# Fitting an antibody to the helices of FliT

A glutamine near the N-terminus of FliT lay at the center of this antibody's starting footprint, offering an amide that can both donate and accept hydrogen bonds. The target was the flagellar protein FliT from an unclassified Rheinheimera, possibly a single domain of it. All structures and outcomes here are computed predictions, and none comes from an assay.

Target sequence: MLADQQQLQQQICQFEALLAAEQYDEACKACVEIQQHLMLFQRQGNTADVADDIRALKSFFDVKIEELKKKLHQIQITVASLDQFRSNKVSEAYQKNIF

Starting antibody Fv: VH: EVQLQQSGPELVQPGASVKISCKTSGYIFTVFRMHWVKQSHGKSLEWIGGIFFFSGKTSYKQSFKDKATLTVDKSSSTAYMELNSLTSEDSAVYYCATYNFQYWGQGTLVTVSA VL: DILLTQSPAILSVSPGERVSFSCRASQSVDIYLHWFQQRINGSPRLLIEYTSNLKSGIPSRFSGSGSGTDFTLTINSVESEDIADYYCQQSQETPYTFGSGTKLEIK

Numbering runs sequentially along each chain. Antibody residues are marked VH or VL, and unmarked residues belong to FliT. Each trial edited the incumbent, the best design up to that point.

## 1. VH Ile28, VH Phe53 and VL Tyr50

Applied to the starting design, threonine in place of VH Ile28, proline in place of VH Phe53 and isoleucine in place of VL Tyr50 were predicted to favor binding. VH Ile28, in CDR-H1, had made no steady contact, whereas threonine hydrogen-bonded to the central glutamine, Gln9, through both backbone and side chain. Its hydroxyl plausibly suited that amide. The other edited positions had no stable contact before or after, but the pose shifted, so credit could not be assigned. All three edits were carried forward.

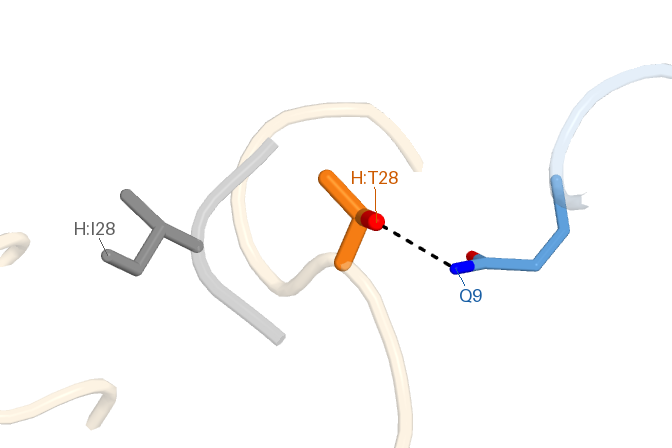
Threonine in place of VH Ile28 near Gln9, with the old side chain gray, the new one orange and the target blue. Dashes in these pictures mark polar contacts in a single prediction; the description keeps to bonds found in a majority of the models.

## 2. VH Tyr27, VH Ser59 and VL Glu49

Valine in place of VH Tyr27, proline in place of VH Ser59 and isoleucine in place of VL Glu49 sharply weakened predicted affinity. No reliable complex emerged. VH Tyr27 had only grazed Gln9, as framework residue VL Glu49 had Leu2 and Gln5. VH Ser59, in CDR-H2, had hydrogen-bonded to Asp49, which proline cannot do, making it a plausible suspect. The incumbent stayed.

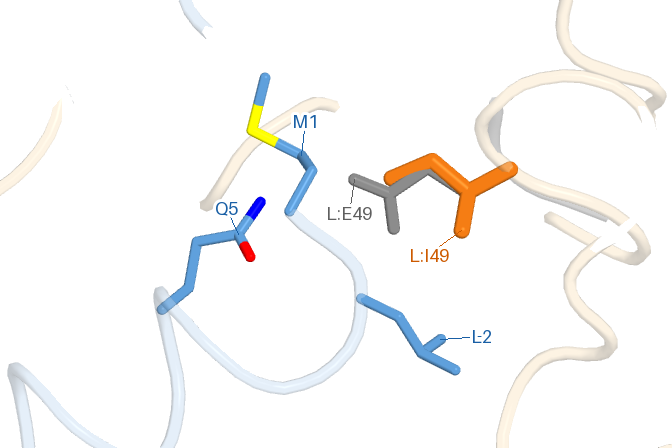
Isoleucine in place of VL Glu49, overlaid on the incumbent's pose near Met1, Leu2 and Gln5.

## 3. VL Tyr32, VL Glu49 and VL Ser91

Serine in place of VL Tyr32, tyrosine in place of VL Glu49 and leucine in place of VL Ser91 likely disfavored complex formation in the model. VL Tyr32, in CDR-L1, had bonded to the backbone of Arg43 and Gln44 and rested against Gln44 and Asn46. Serine, probably too short, kept none of this. VL Tyr49 settled against Leu2 and VL Leu91 skimmed Thr47, while VH Thr28 lost its bonds to Gln9. The edits were dropped.

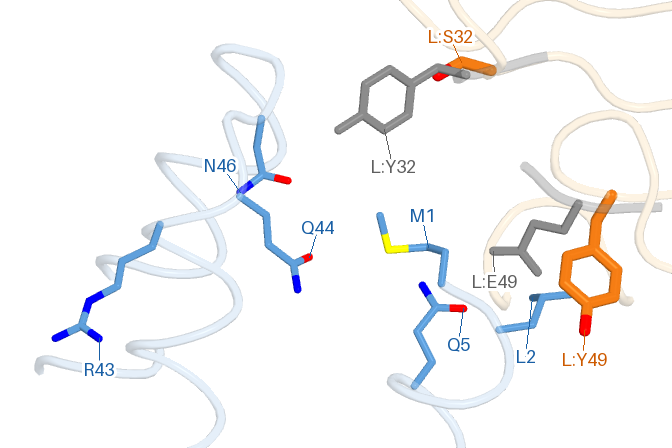
Serine in place of VL Tyr32 and tyrosine in place of VL Glu49, with Leu2, Arg43, Gln44 and Asn46.

## 4. VH Arg33, VL Tyr32 and VL Ile50

Our calculations indicated that serine in place of VH Arg33, phenylalanine in place of VL Tyr32 and tyrosine in place of VL Ile50 strongly disfavored complex formation. The variant had no dependable pose and was discarded. VH Arg33 had lain against Asp49 and formed a salt bridge with Asp53, so serine removed a positive charge from an acidic patch. Phenylalanine also lacked the hydroxyl of VL Tyr32, and either loss could have mattered. VL Ile50 had held no steady contact.

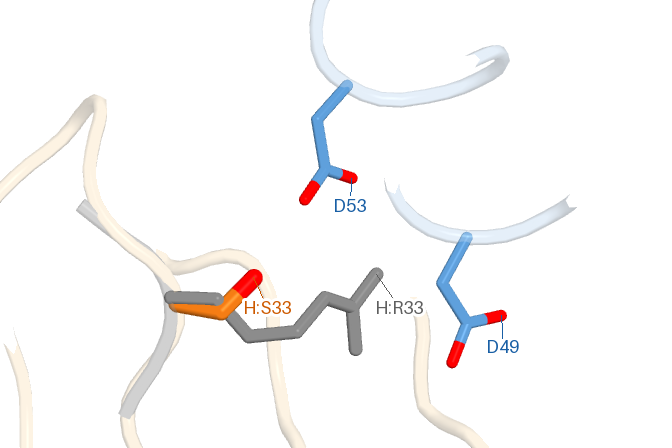
Serine in place of VH Arg33, overlaid on the incumbent's pose beside Asp49 and Asp53.

## 5. VH Ser59, VH Tyr99 and VL Glu93

With threonine in place of VH Ser59, arginine in place of VH Tyr99 and asparagine in place of VL Glu93, the incumbent remained by far the better predicted binder. The variant could not be placed with confidence. VH Tyr99, in CDR-H3, had lain against Gln5 and Gln6 and bonded to the Gln5 backbone, and flexible arginine may have replaced its ring poorly. Threonine kept a hydroxyl for Asp49 but added a branch. VL Glu93 had merely brushed Thr47.

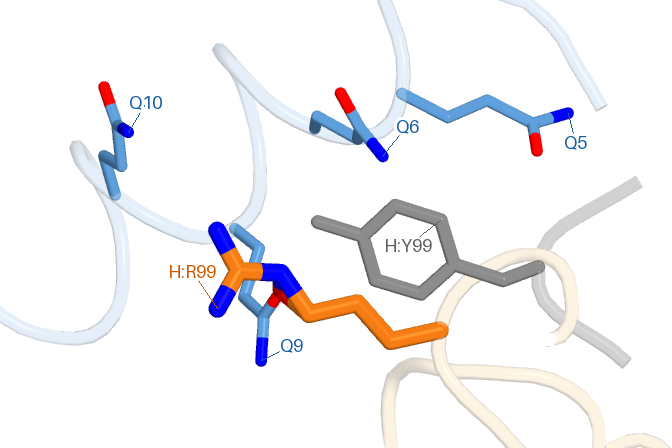
Arginine in place of VH Tyr99, with Gln5, Gln6, Gln9 and Gln10.

## 6. VH Phe52, VH Ser59 and VL Tyr32

Applied to the incumbent, leucine in place of VH Phe52, arginine in place of VH Ser59 and phenylalanine in place of VL Tyr32 were predicted to disfavor binding heavily. No credible pose was found. Each edit disturbed a contact: the VH Phe52 ring against Asp53 and Leu57, the VH Ser59 bond to Asp49, and the VL Tyr32 bonds to the target backbone. A positive charge offered to Asp49 did not rescue the set, which was abandoned.

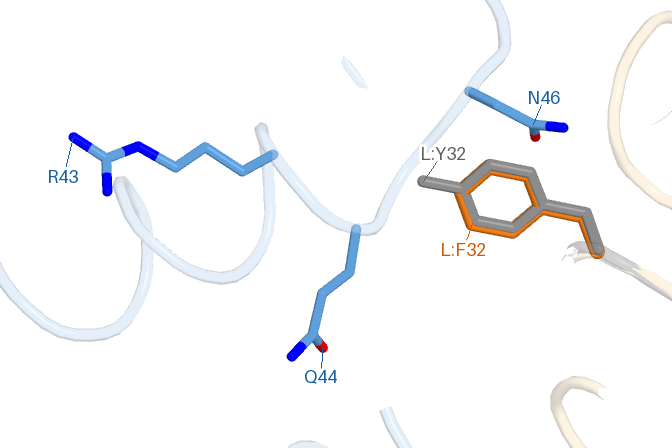
Phenylalanine in place of VL Tyr32, overlaid on the incumbent's pose near Arg43, Gln44 and Asn46.

## 7. VH Val31, VL Tyr32 and VL Tyr96

Isoleucine in place of VH Val31, threonine in place of VL Tyr32 and serine in place of VL Tyr96 weakened predicted affinity. Both small replacements lost steady contact, including the hydrogen bond and packing that VL Tyr96, in CDR-L3, had supplied at Thr47. The pose shifted, and VH Ile31 met Leu8, Gln9 and Ile12, where valine had met Ile12 and Leu57. VH Tyr99 also let go of Gln5. Removing the VL rings may have loosened the fit, and the incumbent stayed.

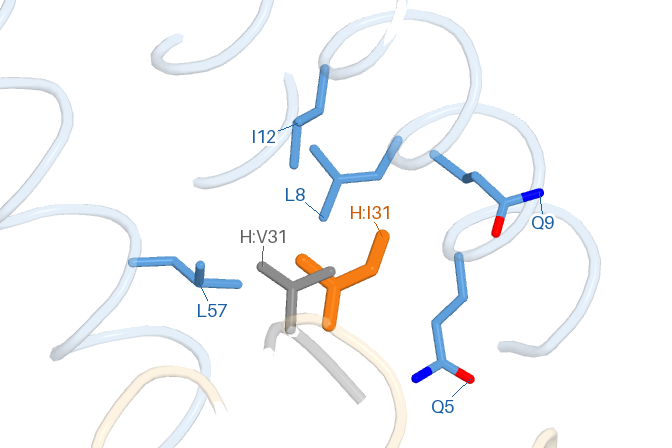
Isoleucine in place of VH Val31, with Leu8, Gln9, Ile12 and Leu57.

## 8. VH Ser59

Isoleucine in place of VH Ser59 likely disfavored complex formation, and by a wide computed margin. This edit alone left no trustworthy pose and was rejected. Isoleucine cannot hydrogen-bond to Asp49 through its side chain. Since the proline, threonine and arginine variants had also fared badly, albeit alongside other edits, the position seemed to need both a hydroxyl and little bulk.

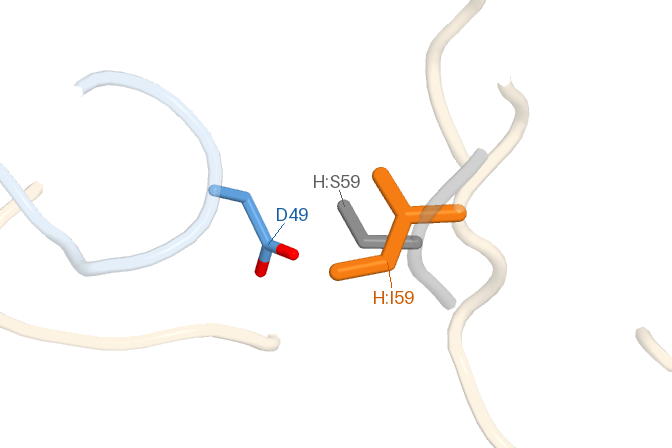
Isoleucine in place of VH Ser59, beside Asp49.

## 9. VH Phe32, VH Tyr99 and VL Ile50

Our calculations indicated that tryptophan in place of VH Phe32, aspartate in place of VH Tyr99 and tyrosine in place of VL Ile50 greatly disfavored complex formation. The variant found no convincing placement and was set aside. VH Phe32 had packed against Gln5 and Gln9, where tryptophan may have been too large. Aspartate, like arginine earlier, exchanged the VH Tyr99 ring for a charge. The separate effects remained unknown.

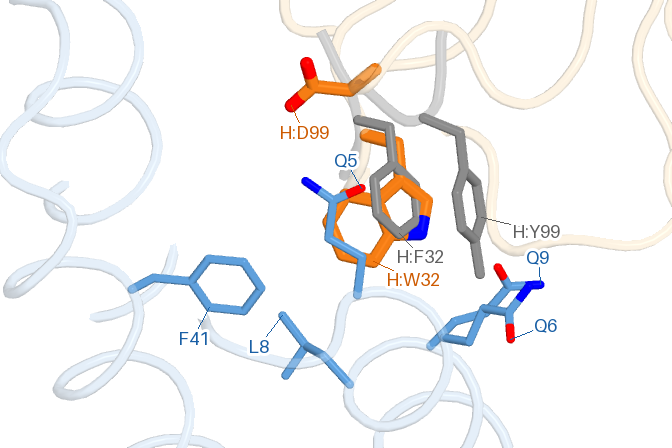
Tryptophan in place of VH Phe32 and aspartate in place of VH Tyr99, with Gln5, Gln6, Leu8, Gln9 and Phe41.

## 10. VL Tyr96

With histidine in place of VL Tyr96, the incumbent remained the better predicted binder. Tyrosine had both packed against Thr47 and hydrogen-bonded to it, while histidine made only glancing contact. The shorter side chain probably filled this space less well.

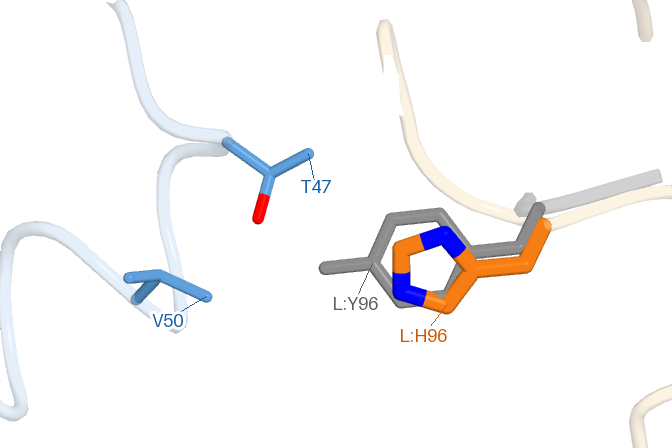
Histidine in place of VL Tyr96, with Thr47 and Val50.

## 11. VH Val31

Applied to the incumbent, phenylalanine in place of VH Val31 was predicted to favor binding. The ring kept valine's contacts with Ile12 and Leu57 and extended to Phe61, plausibly burying more of this hydrophobic patch. Neighboring VH Phe32 traded Gln5 for Leu8 and Phe41, and VL Glu49 gained a hydrogen bond to Gln44, although VH Lys57 left Asp52. The edit was kept.

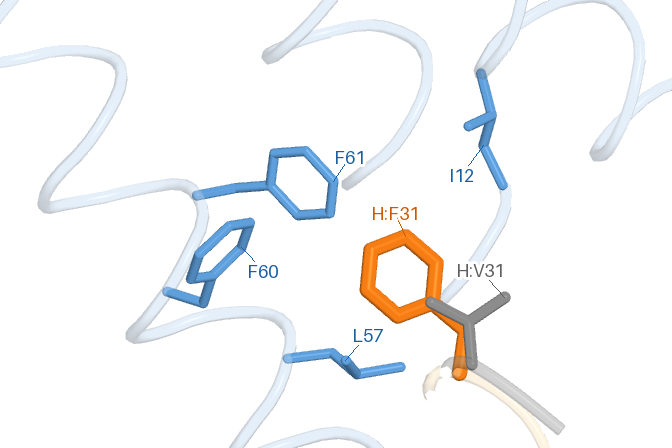
Phenylalanine in place of VH Val31, with Ile12, Leu57, Phe60 and Phe61.

## 12. VH Tyr99

Tryptophan in place of VH Tyr99 improved predicted affinity. It gave up tyrosine's bond to the Gln5 backbone but still packed against Gln5 and Phe41, and it added Ala3. VH Phe32 also regained Gln5. Together with the arginine and aspartate variants, this suggested that a broad aromatic face mattered more here than that hydrogen bond. The variant became the incumbent.

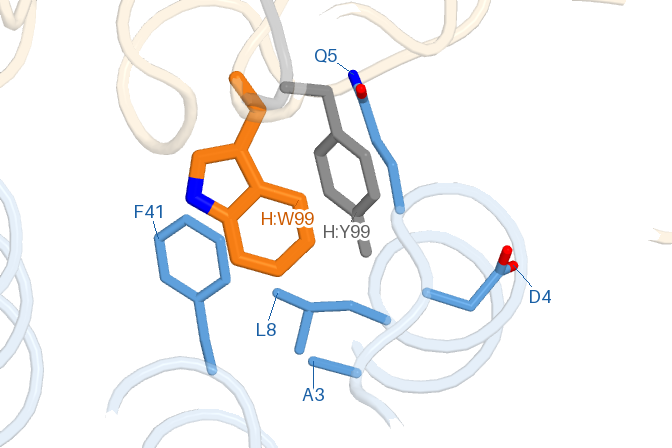
Tryptophan in place of VH Tyr99, with Ala3, Gln5 and Phe41.

## 13. VH Phe54, VL Lys55 and VL Gln92

Leucine in place of VH Phe54, alanine in place of VL Lys55 and glycine in place of VL Gln92 likely favored complex formation in the model. Leucine, in CDR-H2, covered the same hydrophobic residues as the ring had: Ala56, Leu57 and Phe60. The VL edits removed side chains that had only grazed the target, lysine at Asp4 and glutamine at Asn46 and Thr47. Elsewhere, VH Phe52 reached Ala56, VH Asn100 reached Gln44 and VH Gln102 reached Leu2, while other contacts with Gln9 and Leu2 lapsed. The contacts offered no single explanation, and all three edits were retained.

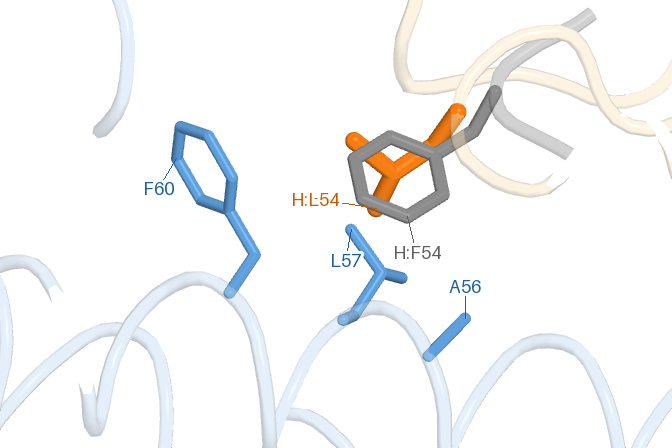
Leucine in place of VH Phe54, with Ala56, Leu57 and Phe60.

## 14. VL Tyr96

Our calculations indicated that arginine in place of VL Tyr96 was roughly neutral toward complex formation. The bond to Thr47 disappeared, and arginine touched Gln44 and Val50 only lightly. A new backbone hydrogen bond between VL Ser91 and Asn46 may have compensated. Losing the Thr47 bond therefore seemed insufficient to explain the histidine result. The incumbent stayed.

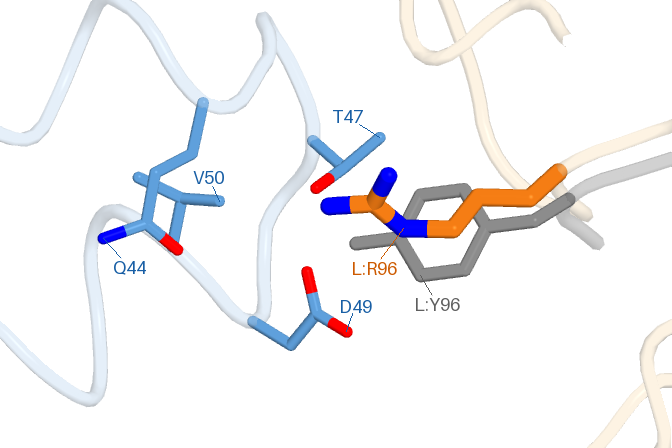
Arginine in place of VL Tyr96, with Gln44, Thr47, Asp49 and Val50.

## 15. VH Thr28, VL Gly92 and VL Tyr96

With leucine in place of VH Thr28, phenylalanine in place of VL Gly92 and phenylalanine in place of VL Tyr96, the variant about matched the incumbent as a predicted binder. Leucine kept the backbone bond to Gln9 and the contact with Ile12, replacing the side-chain bond with packing. VL Phe96 likewise packed against Thr47 without bonding, and VL Phe92 only brushed it. VH Arg33 gained a salt bridge with Asp49, while VH Phe31 lost Phe61. These exchanges apparently balanced, and the edits were not adopted.

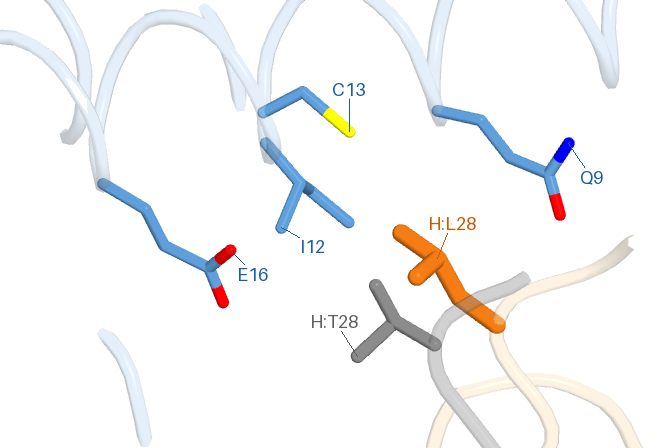
Leucine in place of VH Thr28, with Gln9, Ile12, Cys13 and Glu16.

## What FliT wants from a binder

The best design came from trial 13 and combined the edits of trials 1, 11, 12 and 13. It had a confidently modelled interface and was predicted to bind far better than the start.

Final antibody Fv: VH: EVQLQQSGPELVQPGASVKISCKTSGYTFTFFRMHWVKQSHGKSLEWIGGIFPLSGKTSYKQSFKDKATLTVDKSSSTAYMELNSLTSEDSAVYYCATWNFQYWGQGTLVTVSA VL: DILLTQSPAILSVSPGERVSFSCRASQSVDIYLHWFQQRINGSPRLLIEITSNLASGIPSRFSGSGSGTDFTLTINSVESEDIADYYCQQSGETPYTFGSGTKLEIK

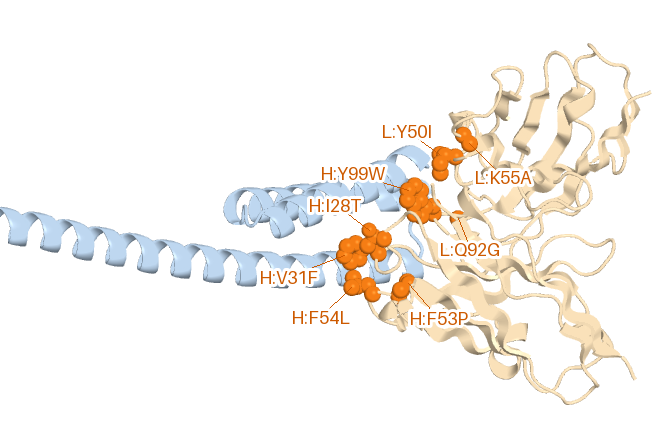
The final complex, with FliT pale blue, the antibody pale orange and side chains that differ from the start as orange spheres.

The predictions favored large aromatics at VH 31, over Ile12, Leu57, Phe60 and Phe61, and at VH 99, along the N-terminal helix. Both preferences were supported by single edits. VH Phe32, VH Phe52 and VH Leu54 completed the packing. At Gln9, VH 28 supplied a backbone hydrogen bond with either threonine or leucine.

At the acidic patch, the predictions favored small, polar VH Ser59 facing Asp49, with VH Arg33 and VH Lys57 pairing with Asp53 and Asp52. On VL, they favored keeping Tyr32 against the stretch from Arg43 to Gly45, and a long or large side chain at position 96 near Thr47, where tyrosine, arginine and phenylalanine designs fared similarly.

The clearest changes to avoid were isoleucine in place of VH Ser59 and histidine in place of VL Tyr96. Other replacements of VH Ser59, a charge at VH 99, and loss of VH Arg33 or VL Tyr32 also accompanied poorer predictions, though only in combination with other edits.